# Designing a minibinder against interleukin-4

The target was interleukin-4: MGLTSQLLPPLFFLLACAGNFVHGHKCDITLQEIIKTLNSLTEQKTLCTELTVTDIFAASKNTTEKETFCRAATVLRQFYSHHEKDTRCLGATAQQFHRHKQLIRFLKRLDRNLWGLAGLNSCPVKEANQSTLENFLERLKTIMREKYSKCSS

The starting binder was: GEEQEKLIKVLYKLFDVPPDDEDSFRDKLESGDKELVEFIAKAMRIVGVPDRLSDAFEKGINILTDEDLREMIPILEKEVKALEEELKQ

The predicted pose of the binder on its target:
Amino acid sequence: MGLTSQLLPPLFFLLACAGNFVHGHKCDITLQEIIKTLNSLTEQKTLCTELTVTDIFAASKNTTEKETFCRAATVLRQFYSHHEKDTRCLGATAQQFHRHKQLIRFLKRLDRNLWGLAGLNSCPVKEANQSTLENFLERLKTIMREKYSKCSS
Amino acid sequence: GEEQEKLIKVLYKLFDVPPDDEDSFRDKLESGDKELVEFIAKAMRIVGVPDRLSDAFEKGINILTDEDLREMIPILEKEVKALEEELKQ
Repeated sequence: MGLTSQLLPPLFFLLACAGNFVHGHKCDITLQEIIKTLNSLTEQKTLCTELTVTDIFAASKNTTEKETFCRAATVLRQFYSHHEKDTRCLGATAQQFHRHKQLIRFLKRLDRNLWGLAGLNSCPVKEANQSTLENFLERLKTIMREKYSKCSS
Repeated sequence: GEEQEKLIKVLYKLFDVPPDDEDSFRDKLESGDKELVEFIAKAMRIVGVPDRLSDAFEKGINILTDEDLREMIPILEKEVKALEEELKQ
């Protein structure tokens, strides 16, 4: 009558899968990485965080959460694509040069993670107001921290 | 030559050029794409390459002699190492 030890692995696997489909109990590891990236980005200012991006948050009415993530990724991609080789962003010191390199690396990571979290194929960004990259990142950080609060409790 | 190839590879590291983009980056360097060479020359000055050498680079990578390259490459390699150490932290 060895019922318990031979059945447990399949049952635990099924229960783990079911638990993973309940969004209110576990946070996606991608969300945690997004928040870490945003913390790093917002703790240090670089010369080019004052440049502007499309402010998708100002006109987001009736937009799904996934569409918001996709649009944020698109805006960040447009930013680093235009400014990675922007001489205005290099500064005058090796430290400023390193901070710009780090900004671009973190924006690329953020783009990739937001895109993956959204799970969409495309999300048009048409017209919108402008915001500084710094303010955009702070708004995005607030949104992600609120999401983390809901899924981590 | 060997020294020019070494410079190009150091620039791949300094500017985080993905492997898939290395051919395009090299083509732009060798053809003297104005936007790219001006950007790199400014970065060279910032990290301590003498103006004589960064100005020559901006005019054309082929203007740099092997002696010029042996002078500038160590400066750039030092910066690559510093950047890599910073990112590990």

All structures and outcomes here were predicted computationally, and none was tested by experiment.

## The target's F97, H98 and basic side chains

The first variant, L14F/F15R, replaced two residues in binder helix 1 that lay against the target's F97. Once these substitutions were introduced, the predicted interaction weakened sharply, and no reliable binding arrangement emerged. A charged arginine may have suited the aromatic surface poorly, or the larger residue at 14 may have crowded it. The starting sequence remained the parent.

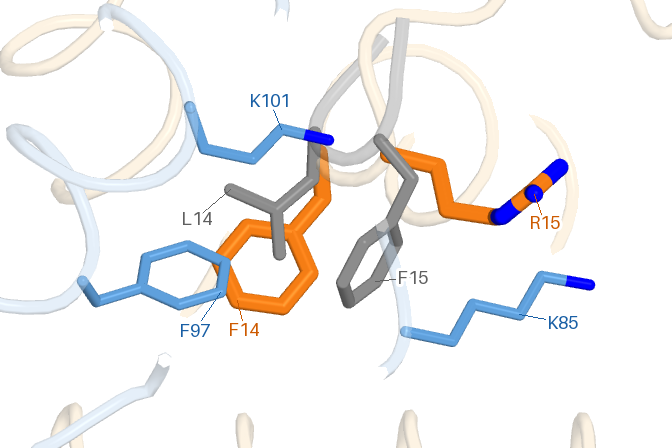
L14F/F15R near the target's K85, F97 and K101, with old side chains gray, new ones orange and target residues blue. The close-ups each come from a single predicted structure, whose polar contacts are dashed; only those that persist from model to model count as bonds in the text.

E79R changed a glutamate in binder helix 5 that touched and hydrogen-bonded to the target's H98. With arginine present, the binder's predicted hold loosened, and the substitution was dropped. R79 still touched H98 but lacked the hydrogen bond, and its positive charge was probably unwelcome near the target's K101.

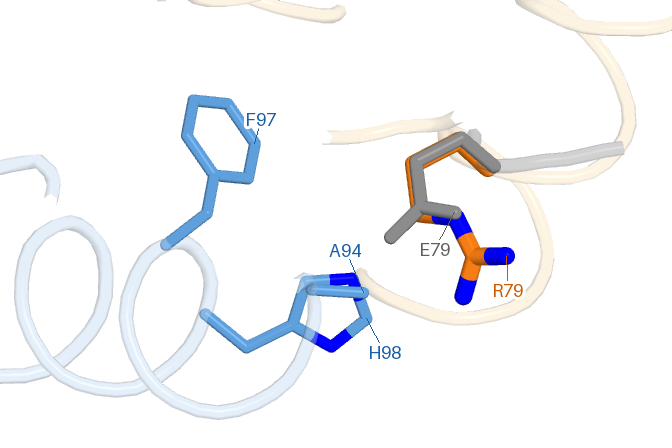
E79R beside the target's A94, F97 and H98.

F15L/L87E altered the binder's F15, which rested on the target's F97, and its L87, which rested on the target's R105. Per the model, the pair probably enhanced recognition, and this variant became the parent sequence. The backbone of L15 hydrogen-bonded to K101, while E87 formed a salt bridge with R105. Either change could have supplied the gain.

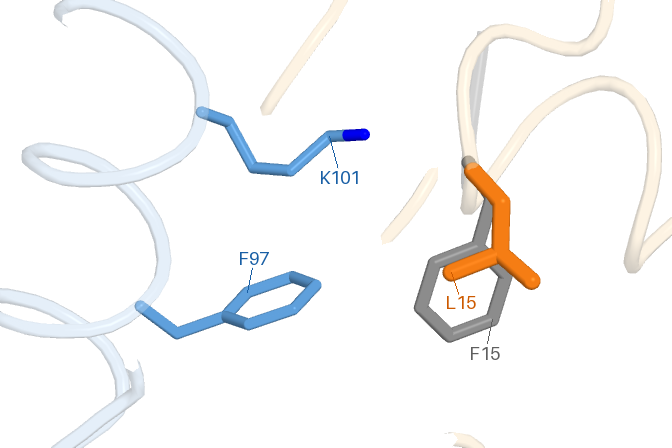
F15L near the target's F97 and K101.

D16Q neutralized a binder loop aspartate that formed salt bridges with the target's K101 and R105. Once it was introduced, the predicted interaction weakened greatly, and the parent was kept. The binder could no longer be placed with confidence. Glutamine can hydrogen-bond but cannot form salt bridges, so the negative charge was probably important.

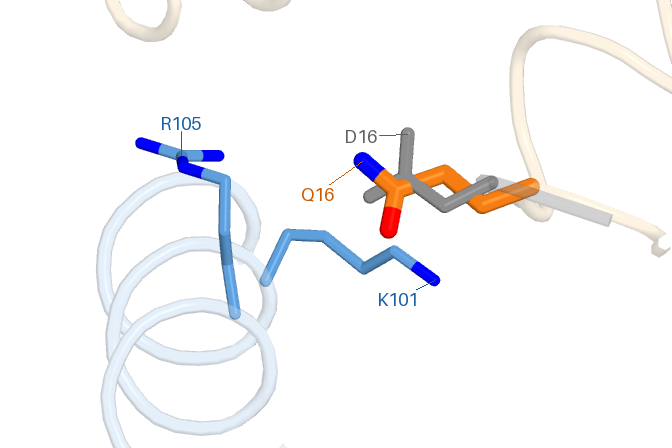
D16Q near the target's K101 and R105.

L83D replaced a leucine in binder helix 5 that lay against the target's H98 and K101. Provided aspartate was present, the modelled hold tightened, giving a new parent sequence. D83 touched and hydrogen-bonded to H98 and formed salt bridges with K101 and R105. The binder's L15 and D16 lost their bonds to K101, but placing an acid beside these basic residues apparently outweighed that cost.

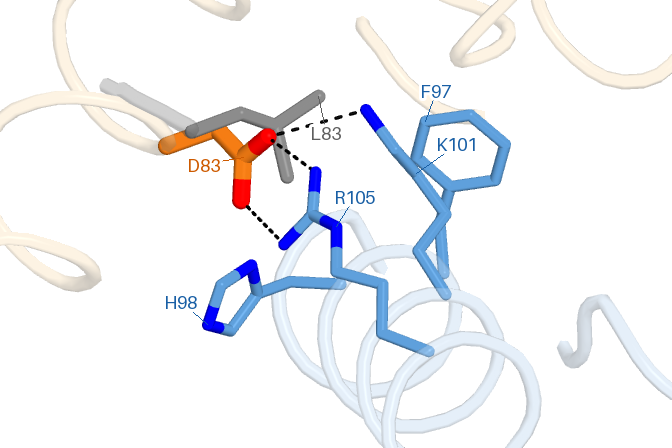
L83D among the target's F97, H98, K101 and R105.

## The target's loop and neighboring helix

K42F changed a lysine in binder helix 3 that touched the target's T87 and L90 and hydrogen-bonded to the T87 backbone. Per the model, it probably impaired recognition severely, and it was discarded. F42 touched the same residues, but the binder shifted, and its L36, F39 and I46 lost contact with the target's K85, T87 and A92, respectively. The ring could not donate the hydrogen bond, which may have helped position the binder.

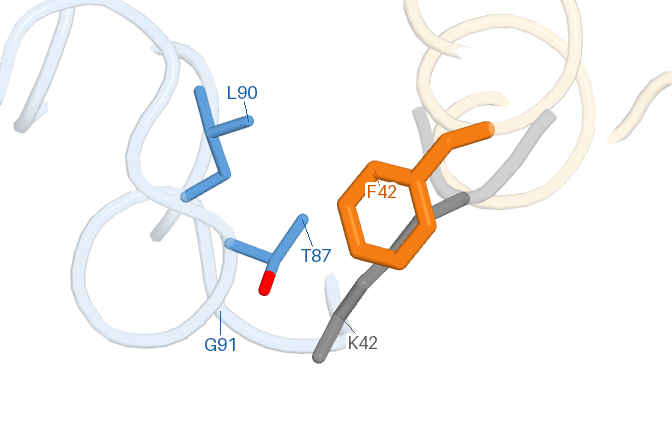
K42F beside the target's T87, L90 and G91.

L14D/D83E changed two binder residues: L14 touched the target's F97 and hydrogen-bonded through its backbone to K101, while D83 engaged H98, K101 and R105. Once both substitutions were introduced, the predicted interaction weakened drastically, so neither was kept. No dependable complex emerged. Burying a charge against F97 was a plausible cause, though the longer acid at 83 may also have fitted poorly.

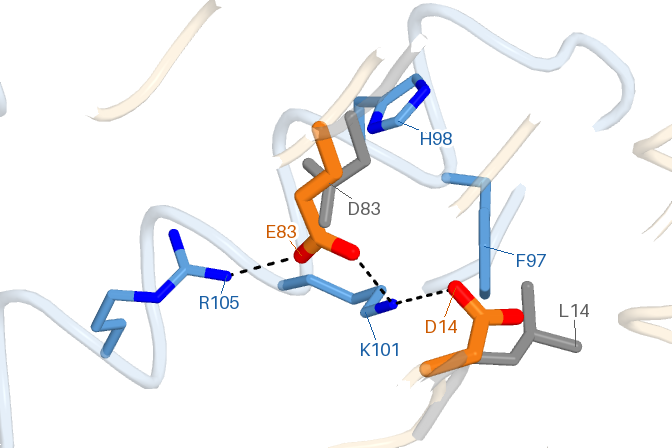
L14D/D83E near the target's F97, H98, K101 and R105.

E87D shortened a binder glutamate that, in the current parent, only grazed the target's R105. With aspartate present, the predicted hold stayed about the same, and the parent was retained. D87 formed a salt bridge with R105, which seemingly added little, perhaps because the binder's D16 and D83 already paired with that arginine.

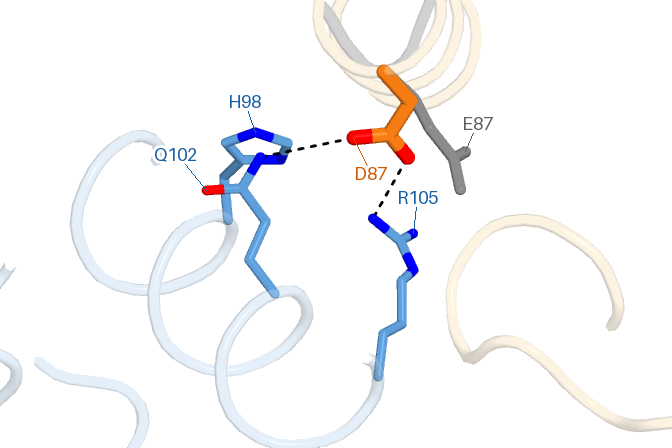
E87D near the target's H98, Q102 and R105.

E86T replaced a glutamate in binder helix 5 that touched and hydrogen-bonded to the target's H98. Per the model, it probably impaired recognition greatly, and it was not carried forward. T86 made no consistent contact with the target, suggesting that threonine was too short to reach the histidine.

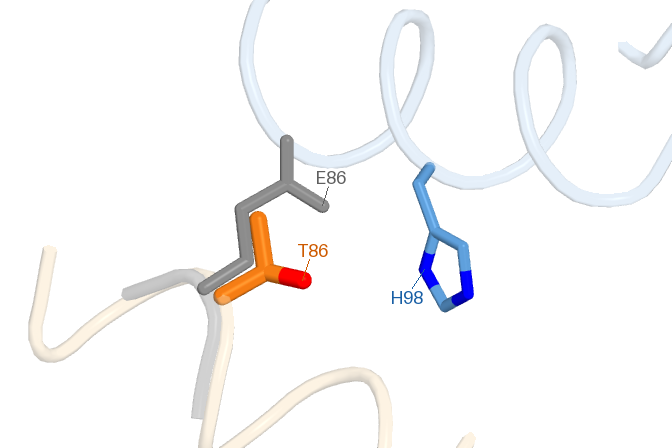
E86T near the target's H98.

F39N replaced a phenylalanine in binder helix 3 that nestled against the target's K85, T87 and L90. Once it was introduced, the predicted interaction weakened sharply, and F39 was kept. The binder had no convincing position on the target. A small polar amide probably could not replace the ring's broad nonpolar surface.

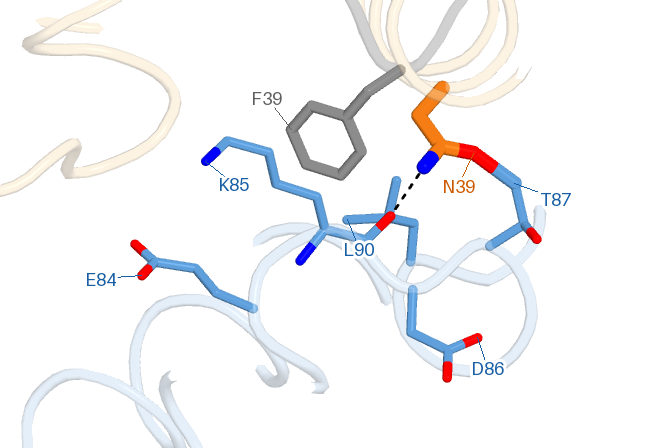
F39N beside the target's E84, K85, D86, T87 and L90.

E87M removed the charge from the binder glutamate that skimmed the target's R105. With methionine present, the modelled hold was essentially unchanged, as was the parent. M87 lay against R105. Since glutamate, aspartate and methionine fared alike, this position appeared not to need a charge in this parent.

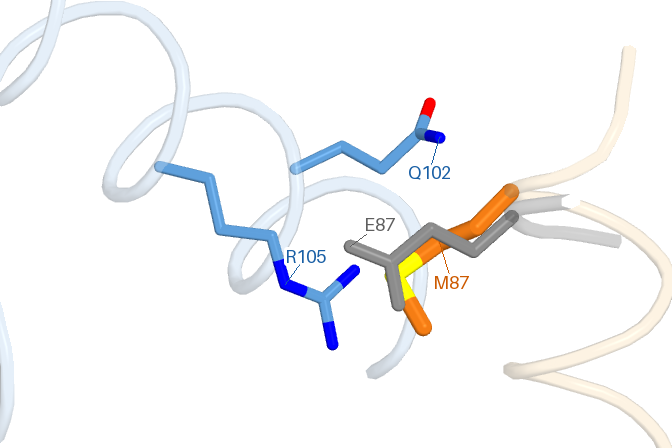
E87M near the target's Q102 and R105.

F39R again replaced the binder ring that rested on the target's K85, T87 and L90. Per the model, it probably impaired recognition severely, and it was set aside. R39 touched K85 and T87 and hydrogen-bonded to the K85 backbone, but missed L90. The binder's L36 also lost K85, and its K42 no longer nestled against T87. Together with the asparagine result, this suggested that polar groups could not substitute for hydrophobic packing here.

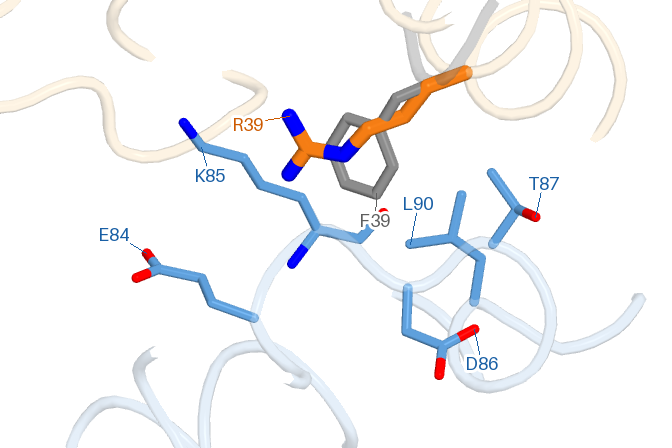
F39R beside the target's E84, K85, D86, T87 and L90.

## Around the target's A94 and F97

E79Y replaced a binder glutamate that by now lay against the target's F97. Once it was introduced, the predicted interaction strengthened, and the variant became the parent sequence. Y79 spread across F97, H98 and K101. Meanwhile, the binder's K13 backbone gained a hydrogen bond to K101, and D16 recovered its salt bridge there. Tyrosine probably offered a broad aromatic surface without the positive charge of the arginine tried earlier.

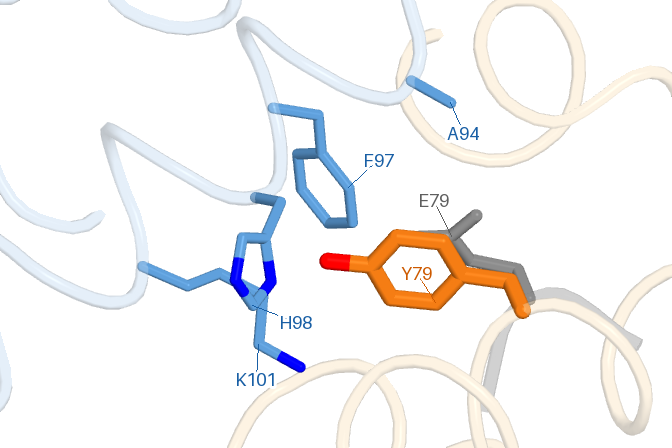
E79Y among the target's A94, F97, H98 and K101.

L14A/K42E changed the binder's L14, which touched the target's F97 and bonded to K101, and its K42, which touched T87 and L90 and bonded to the T87 backbone. With both substitutions present, the predicted hold loosened, and the parent was kept. A14 retained the backbone bond to K101 but lost F97, while E42 kept its packing but lost the hydrogen bond. Other contacts rearranged: the binder's F39 moved from T87 to F97, and its D83 lost R105. Either substitution could have been responsible.

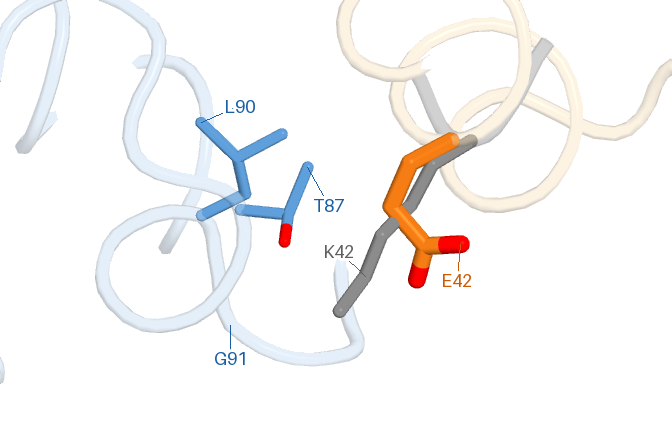
K42E beside the target's T87, L90 and G91.

I46A trimmed an isoleucine in binder helix 3 that touched the target's L90, A92 and T93. Per the model, it probably enhanced recognition, and it was carried forward. A46 touched T93 and formed a main-chain hydrogen bond with the A94 backbone. The binder's K42 gained a hydrogen bond to the L90 backbone, and Y79 gained one to H98 as D83 lost its own. The smaller side chain likely let the backbones approach more closely.

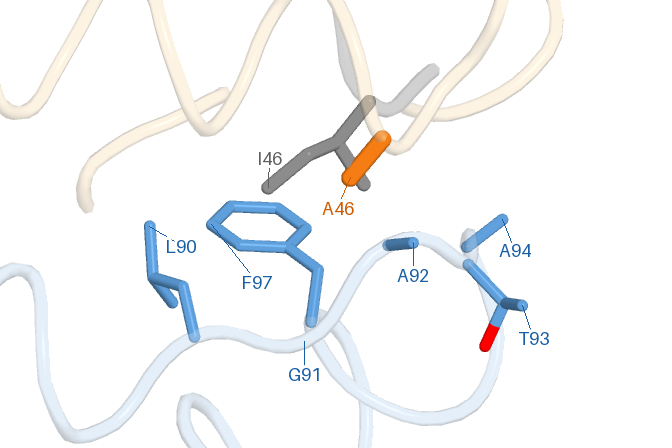
I46A near the target's L90, A92, T93, A94 and F97.

## What the target asks of a binder

The best design combined F15L, I46A, E79Y, L83D and L87E. It was predicted to bind far better than the starting sequence, with a confidently modelled interface.

Its sequence was: GEEQEKLIKVLYKLLDVPPDDEDSFRDKLESGDKELVEFIAKAMRAVGVPDRLSDAFEKGINILTDEDLREMIPILEKYVKADEEEEKQ

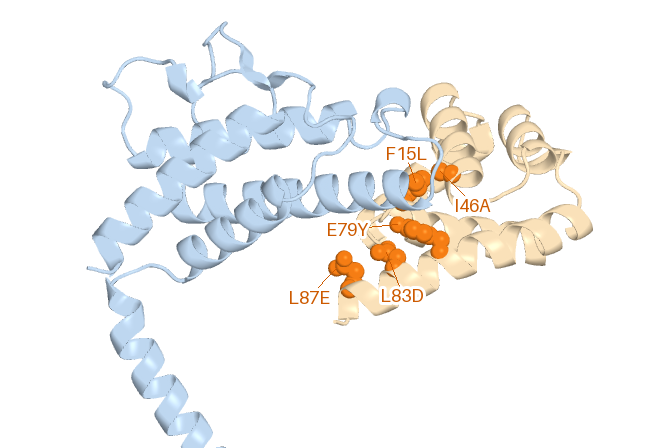
The final complex, with the target pale blue, the binder pale orange and side chains that differ from the start shown as orange spheres.

The predictions favored aspartates at binder positions 16 and 83, facing the target's K101 and R105, and a glutamate at 86 long enough to reach H98. Position 87 was more tolerant. The target's F97 was covered by the binder's L14, A43, V47 and Y79, although L14 was never changed alone and A43 and V47 were never varied.

Along the target's loop, the predictions favored phenylalanine at binder position 39, a lysine at 42 donating hydrogen bonds to the backbone, and a small alanine at 46. They argued against polar replacements at 39, a ring at 42, a positive charge at 79, a short side chain at 86 and loss of the negative charge at 16.